# Side-chain recognition between a minibinder and a DUF192 protein

The target was a DUF192 domain-containing protein from Paracoccaceae.

Target sequence: MNRYSAILAAFVCFMGSISAADCNEGHVHLSGPWGSAKFQVEVMDDEAERARGMMNRPQLAKFSAMLFVYERERILSFWMKNTLIGLDILFFDSAGRLVNIRADALPGDETPLRSTGPAQYVLEINAGLSSALKMGPDTVLSHSRLAVDEKTPGCV

Starting binder sequence: QNFSKELIKLGQKADDAPIVINQNPETIDFLASLLDPEGKPAYIFSTEPIKEEKKEKLIKAGYKVVDGLSLEEISEYIEKNLR

Structure prediction before any mutation:
């Protein structure tokens, strides 16, 4: 027990084999009345990573996503400069609740795409997927980087 | 609210496989049109039966399709096949 407890403590931000439900940083979950979808995710959590994002990437797998993490809520502005594929850009508040979606963002379009309210997390997914899955305002994002409580689990 | 937490837990049980738990059969045609040349197989679970014609399109697009299962049955499927 104690040896495993030390290992589990070391794995708080780590993917690993543990007896408790895994806090898998490589996946993000979206859910709502429409159902749920699990995406494989790459996390962008510093200024350079966030500025680069999906730039110059020729494709994004069907259920792969890019998660942008900010230190606090703010009005966020995104664009499609140097972006080769269409994206849906989803803005989430600090609790992982959907703020708004900028759907069908066009490759190369430098027009700013802003959150309609304070957001702390942004998810980029393949264009059209949010509409196809009928993602509405009750959509919730779950990932290990979100603050955890009973109503908005960042991790299992 | 509680079903969302349960759906998230189902997806977390599976290894790296992408999972969609679909309660809207209208998503099928769009999902079949997504390009995924290097992606891993993705699972589409549906509590409603999917028409065979549409299921064939999804299989051709590289999805694993499991339909007509209750959430409990989906959980059992994942435990048996995806862990």
């Amino acid at each position: 027990m104690n040896r495993y407890s030390a290992i589990l403590a070391a794995f708080v931000c780590f993917m690993g084999s543990i007896s408790a439900a895994d806090c898998n940083e490589g996946h993000v979950h979206l859910s709502g009345p429409w159902g749920s979808a699990k995406f494989q995710v790459e996390v962008m959590d510093d200024e350079a990573e966030r500025a680069r994002g999906m730039m110059n990437r020729p494709q994004l797998a069907k259920f792969s996503a890019m998660l942008f993490v900010y230190e606090r809520e703010r009005i966020l502005s995104f664009w499609m400069k140097n972006t080769l594929i269409g994206l849906d850009i989803l803005f989430f508040d600090s609790a992982g609740r959907l703020v708004n979606i900028r759907a069908d963002a066009l490759p190369g379009d430098e027009t700013p795409l802003r959150s309609t309210g304070p957001a702390q997390y942004v998810l980029e997914i393949n264009a059209g997927l949010s509409s196809a899955l009928k993602m509405g305002p009750d959509t919730v994002l779950s990932h290990s980087r979100l603050a955890v409580d009973e109503k908005t689990p960042g991790c299992v | 609210q509680n079903f969302s937490k349960e759906l998230i837990k189902l997806g977390q049980k599976a290894d790296d496989a992408p999972i969609v738990i679909n309660q809207n059969p209208e998503t099928i045609d769009f999902l079949a049109s997504l390009l995924d040349p290097e992606g891993k197989p993705a699972y589409i679970f549906s509590t409603e039966p999917i028409k065979e014609e549409k299921k064939e399109k999804l299989i051709k697009a590289g999805y694993k399709v499991v339909d007509g299962l209750s959430l409990e049955e989906i959980s059992e499927y994942i435990e048996k096949n995806l862990r």

Every structure and every effect on binding described here was computed rather than measured.

## 1. Asp15→Ile and Asp16→Ala

The first mutant carried Asp15→Ile and Asp16→Ala, and its predicted affinity worsened relative to the starting design. In this binder loop, Asp15 had made a backbone hydrogen bond to target Lys38, while Asp16 had grazed target His27, Lys38 and Gln40. The mutant could not be placed reliably. Two nonpolar side chains may have suited these polar surroundings poorly.

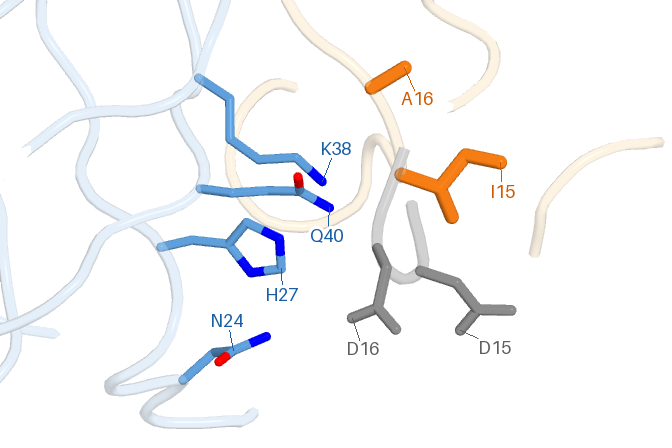
Asp15→Ile and Asp16→Ala overlaid on the earlier pose near target His27, Lys38 and Gln40, with old side chains gray, new ones orange and target residues blue. These views use one predicted model apiece and draw its polar contacts as dashes; the discussion ignores those that don't recur across predictions.

## 2. Ile21→Thr and Thr27→Ile

In the mutant combining Ile21→Thr and Thr27→Ile, modelled binding was weaker than in the starting design. The binder's first strand had been paired with target Ser36 through the backbone of Ile21, and loop residue Thr27 had rested against target Ala132 and Leu133. No dependable complex emerged, so the loss could not be traced to either site.

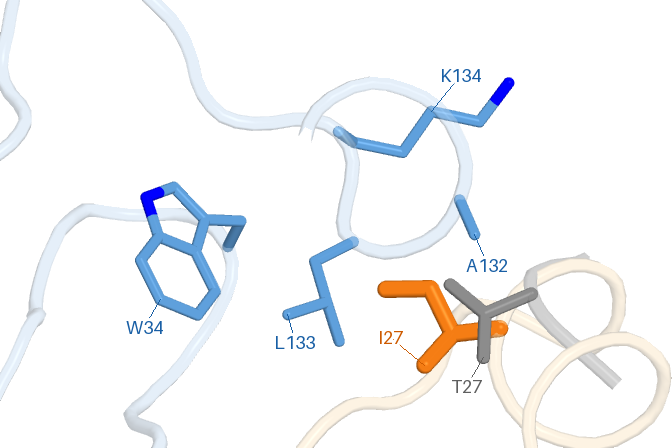
Thr27→Ile beside target Trp34, Ala132, Leu133 and Lys134.

## 3. Glu26→Arg, Glu38→Val and Ala42→Leu

Given Glu26→Arg, Glu38→Val and Ala42→Leu, predicted binding dropped. Binder Glu26 had formed a salt bridge with target Lys134, Glu38 had brushed target Gln59, and Ala42 had lain against target Phe63. The new arrangement was uncertain. Reversing the charge opposite a lysine plausibly turned attraction into repulsion, although the other mutations may have contributed.

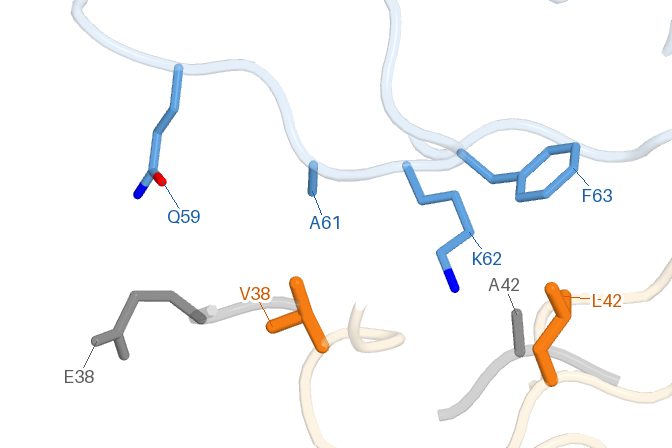
Ala42→Leu and Glu38→Val with target Gln59, Ala61, Lys62 and Phe63.

## 4. Gln12→Phe and Ile19→Val

Gln12→Phe and Ile19→Val were introduced together, and computed affinity worsened. Gln12, in the binder's first helix, had contacted target His29 and Val156, while Ile19 had bonded backbone to backbone with target Lys38. Valine can make the same backbone bond, but without a trustworthy model the cause remained open. The starting design stayed in place.

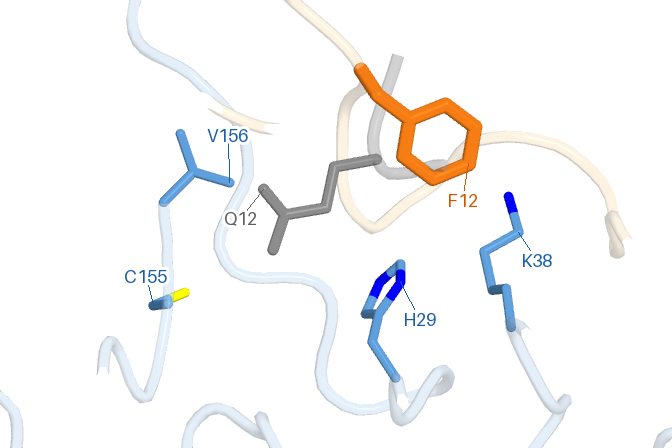
Gln12→Phe overlaid on the earlier pose, near target His29, Lys38, Cys155 and Val156.

## 5. Phe3→Tyr and Gln12→Glu

In the mutant with Phe3→Tyr and Gln12→Glu, predicted binding was stronger, making it the best design so far. Binder Glu12 nestled against target Cys23, His27 and His29, hydrogen-bonding to the histidines and to the backbone of target Asn24. Tyr3 made no lasting contact, whereas Phe3 had skimmed target Gly32 and Pro33.

Among other shifts, binder Ser4 reached target Pro153, Asp16 bonded to target His27, and Ala14 lost its backbone bond to target Lys38. A carboxylate among hydrogen-bond donors was the likeliest source of the gain, though this pair of mutations could not establish it.

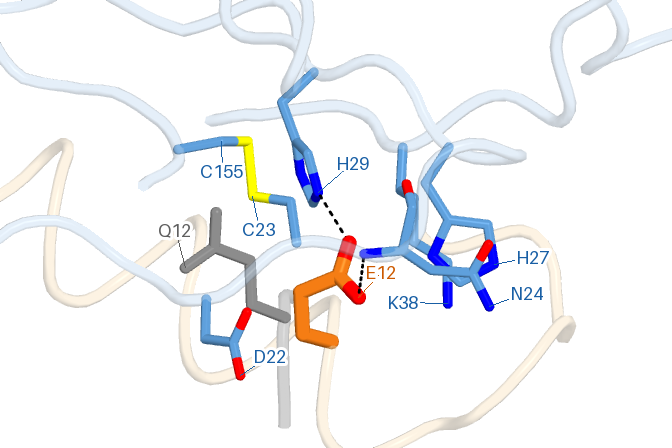
Gln12→Glu among target Cys23, Asn24, His27 and His29.

## 6. Thr27→Ser and Phe30→Lys

With Thr27→Ser and Phe30→Lys, modelled binding rose, and both were carried forward. Phe30, in the binder's second helix, had leaned on target Gly128 and Ala132. Lysine kept the latter contact and added a hydrogen bond to target Ser131. The smaller Ser27 still met target Lys134 but no longer packed against Ala132 and Leu133, and binder Gln23 gained contact with target Gly35. This part of the target may have favored a flexible chain with a polar tip over an aromatic ring, but neither mutation was tested alone.

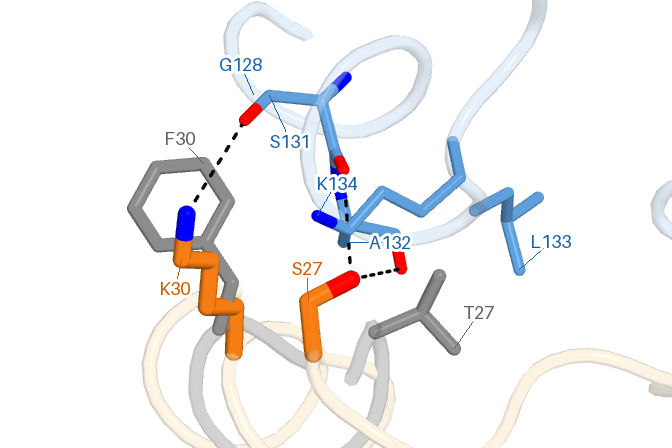
Thr27→Ser and Phe30→Lys along target Gly128, Ser131, Ala132, Leu133 and Lys134.

## 7. Leu7→Thr

Leu7→Thr was made alone, and predicted affinity worsened sharply. Leu7 had extended from the binder's first helix to cover target Gly35 and Ser36, and the mutant had no well-defined placement. Threonine is shorter, more polar and less favorable in a helix, so it may have compromised both the packing and the helix that supported it.

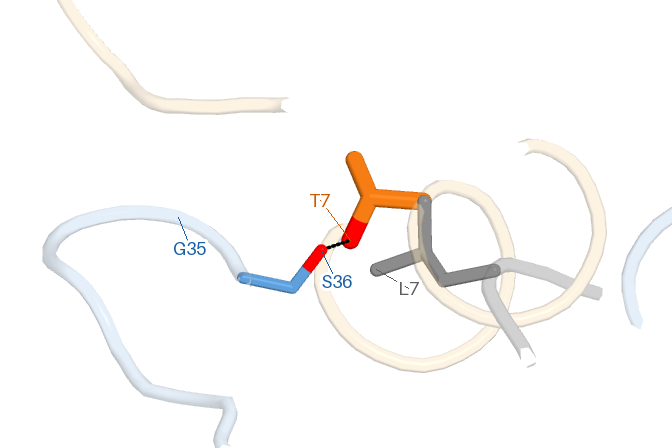
Leu7→Thr opposite target Gly35 and Ser36.

## 8. Lys5→Leu and Asp15→Glu

In the mutant bearing Lys5→Leu and Asp15→Glu, computed binding was far weaker than in the best design so far. Lys5, in the binder's first helix, had hydrogen-bonded to the backbone of target Ser17 and Ser19 and lain against Ser19 and Ala21. A leucine side chain cannot donate such bonds. Glu15 might also have disturbed the loop that held target Lys38, but the model was too uncertain to separate these possibilities.

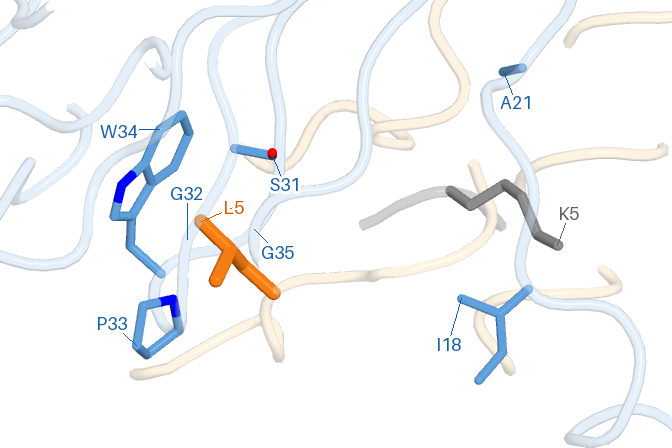
Lys5→Leu overlaid on the earlier pose, with target Ile18, Ala21 and Ser31 through Gly35.

## 9. Glu38→Phe

Given Glu38→Phe, predicted binding stayed about level, and the mutation was not kept. The ring on this binder loop settled against target Gln59, which glutamate had only grazed. Extra packing against this polar side chain apparently offered little.

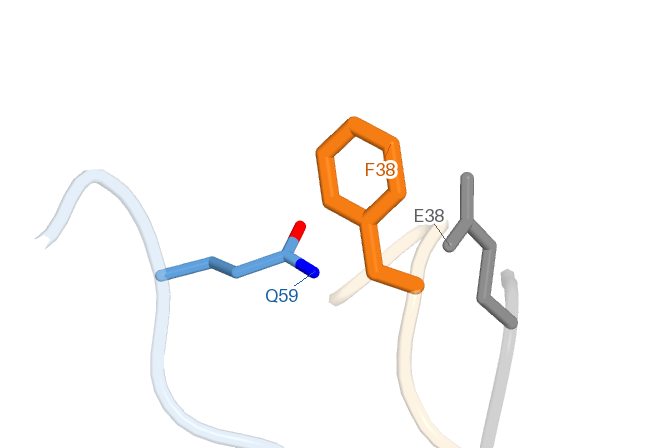
Glu38→Phe next to target Gln59.

## 10. Glu6→Lys, Leu34→Met and Ala42→Val

Glu6→Lys, Leu34→Met and Ala42→Val came next. Computed affinity improved, and all three were retained. Like leucine, binder Met34 made a backbone hydrogen bond to target Lys62 and fitted against Lys62, Gly128 and Leu129. Val42, on the binder's second strand, stayed against target Phe63, while binder Tyr63 lost touch with that ring. Binder position 6 had no persistent contact before or after. A closer hydrophobic fit was possible, but the contacts did not explain the gain.

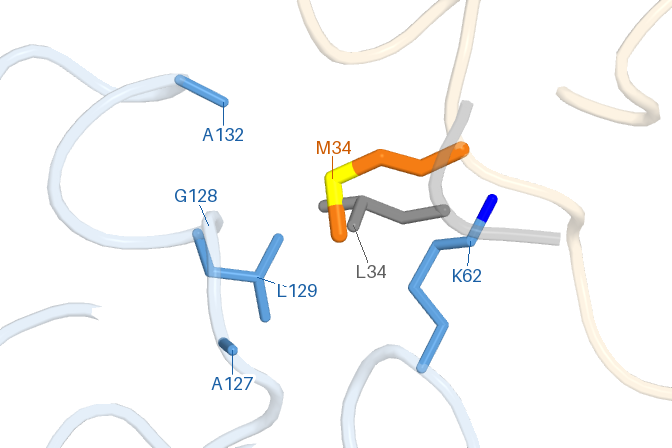
Leu34→Met with target Lys62, Gly128, Leu129 and Ala132.

## 11. Ile21→Val, Lys30→His and Leu35→Phe

In the mutant with Ile21→Val, Lys30→His and Leu35→Phe, the modelled association was much weaker than in the best design so far. Binder His30 still touched target Ala132 but lacked lysine's hydrogen bond to Ser131. Val21 preserved the backbone pairing with target Ser36, and Phe35, like leucine, scarcely reached target Lys62. The missing bond may have mattered, although altered packing within the binder could also have contributed.

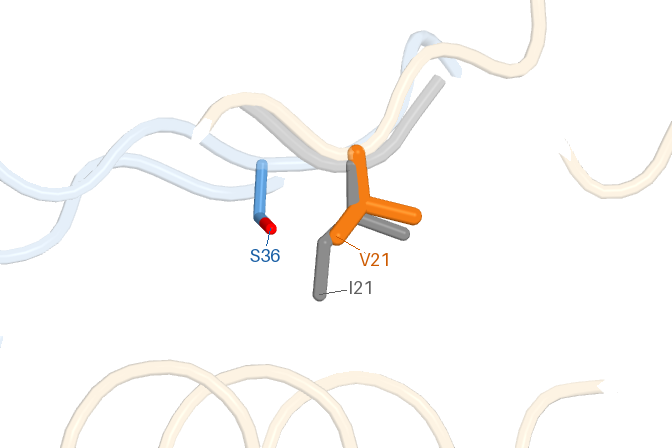
Ile21→Val alongside target Ser36.

## 12. Asp29→Ile, Leu35→Trp and Val42→Trp

With Asp29→Ile, Leu35→Trp and Val42→Trp, predicted binding dropped steeply. Binder Trp35 now pressed on target Lys62 and Trp42 remained against target Phe63, while position 29 still had no stable contact. However, binder Pro18 lost its contact with target Phe63, and binder Tyr63 lost both its hydrogen bond and its packing with target Lys62. The bulky indole rings probably displaced their neighbors from a crowded site.

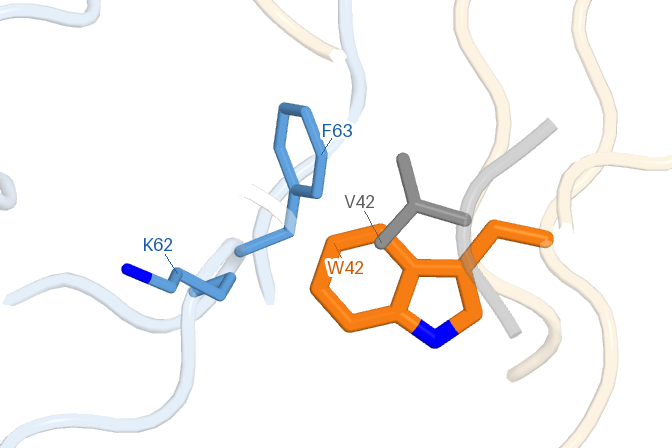
Val42→Trp facing target Lys62 and Phe63.

## 13. Asn22→Lys

Asn22→Lys was introduced alone. Predicted affinity improved, and the mutant became the best design so far. Asn22, on the binder's first strand, had hardly reached target Trp34, whereas lysine hydrogen-bonded to the backbones of target Trp34 and Leu133. Its greater length presumably brought a donor within range of their carbonyl oxygens. Binder Leu31 also came against target Phe63, while Ser27 lost its packing with target Lys134.

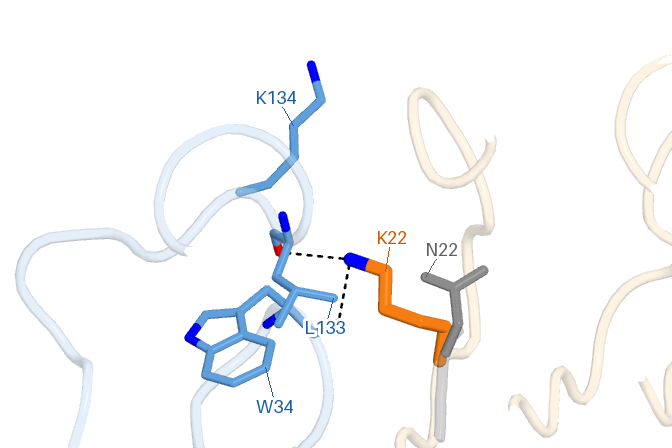
Asn22→Lys near target Trp34, Leu133 and Lys134.

## 14. Glu12→Gln

In the Glu12→Gln mutant, computed binding was weaker than in the best design so far. Glutamine kept only the packing against target His29, giving up the hydrogen bonds to target Asn24, His27 and His29. Elsewhere, some packing contacts were lost and others gained. This reversion isolated binder position 12. Because the two side chains are nearly the same size, the preference probably reflected the charge and accepting ability of the carboxylate.

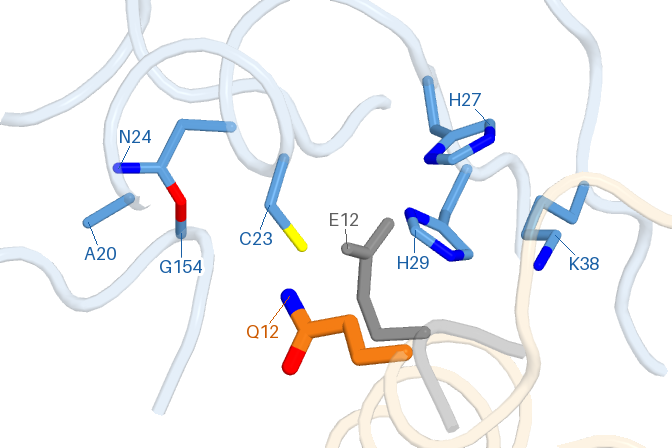
Glu12→Gln with target Cys23, Asn24, His27 and His29.

## 15. Glu12→Phe, Ser27→Ile and Val42→Ala

Given Glu12→Phe, Ser27→Ile and Val42→Ala, predicted binding fell heavily, and no reliable complex was found. Phenylalanine could not reproduce the hydrogen bonds of binder Glu12. Ser27 had bonded to the backbone of target Ala132, for which isoleucine offers no hydroxyl, and alanine would present less surface than Val42 to target Phe63. Any of these could have contributed.

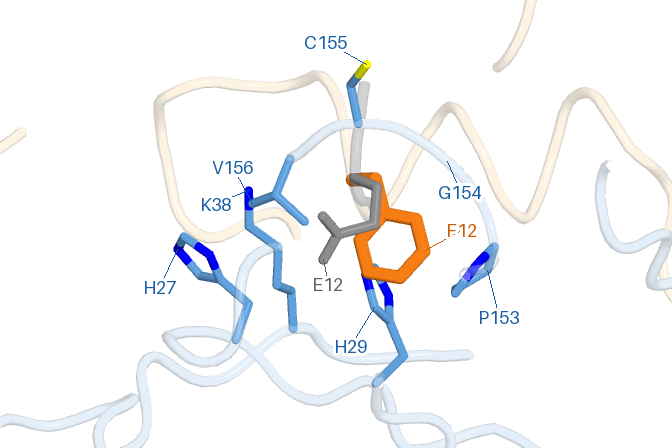
Glu12→Phe near target His27, His29, Lys38 and Pro153 through Val156.

## 16. Asp15→Gly, Pro18→Asp and Glu38→Ser

Asp15→Gly, Pro18→Asp and Glu38→Ser were made together. Modelled affinity improved, and all were kept. Binder Gly15 preserved the backbone bond to target Lys38, Asp18 took over proline's contact with target Phe63, and Ser38 lightly touched target Ala61. Binder Pro37 gained contact with target Gln59, but Asp16 lost its bond to target His27, and Ile19 and Leu31 lost packing against target Lys38 and Phe63, respectively. These contacts did not account for the gain; the loop may have adopted a less strained shape.

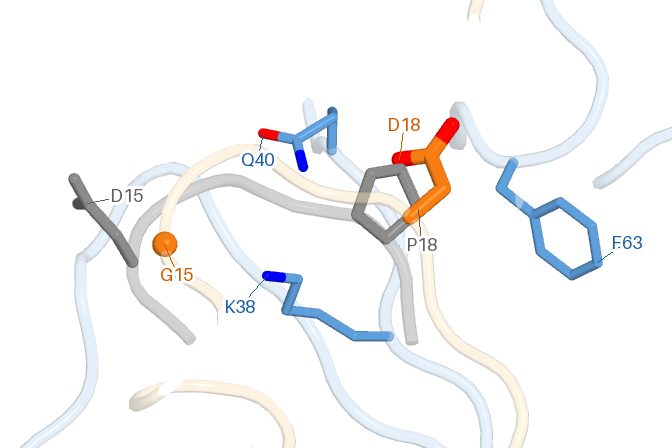
Asp15→Gly and Pro18→Asp beside target Lys38, Gln40 and Phe63.

## The resulting design and the target's preferences

Mutant 16 was the best design overall, with predicted binding far stronger than at the start. It carried Phe3→Tyr, Glu6→Lys, Gln12→Glu, Asp15→Gly, Pro18→Asp, Asn22→Lys, Thr27→Ser, Phe30→Lys, Leu34→Met, Glu38→Ser and Ala42→Val.

Final binder sequence: QNYSKKLIKLGEKAGDADIVIKQNPESIDKLASMLDPSGKPVYIFSTEPIKEEKKEKLIKAGYKVVDGLSLEEISEYIEKNLR

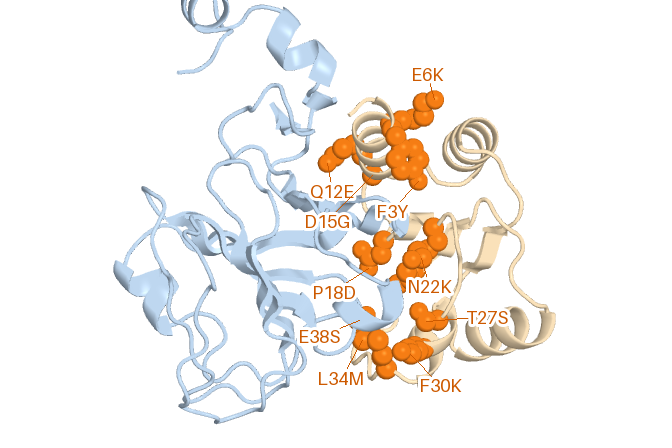
The final complex, with the target pale blue, the binder pale orange and side chains that differ from the start as orange spheres.

The predictions favored a binder that paired its backbone with target Ser36 and Lys38 through Ile21 and Ile19, with further backbone bonds to target Lys38 from positions 11, 15 and 17. Single mutations supported three side-chain choices: a hydrophobic leucine at 7 over target Gly35 and Ser36, a glutamate at 12 for target Asn24, His27 and His29, and a long donor, lysine, at 22 for the backbones of target Trp34 and Leu133.

Combined mutations gave more tentative support to serine at binder position 27 and lysine at 30 near target Ala132, and to moderately sized hydrophobic residues at 34, against target Gly128 and Leu129, and at 42, against target Phe63. The predictions disfavored threonine at binder position 7 and loss of the carboxylate at 12. On the weaker evidence of combinations, they also argued against leucine at 5, arginine at 26, isoleucine at 27, histidine at 30, and tryptophans at 35 and 42 beside target Lys62 and Phe63.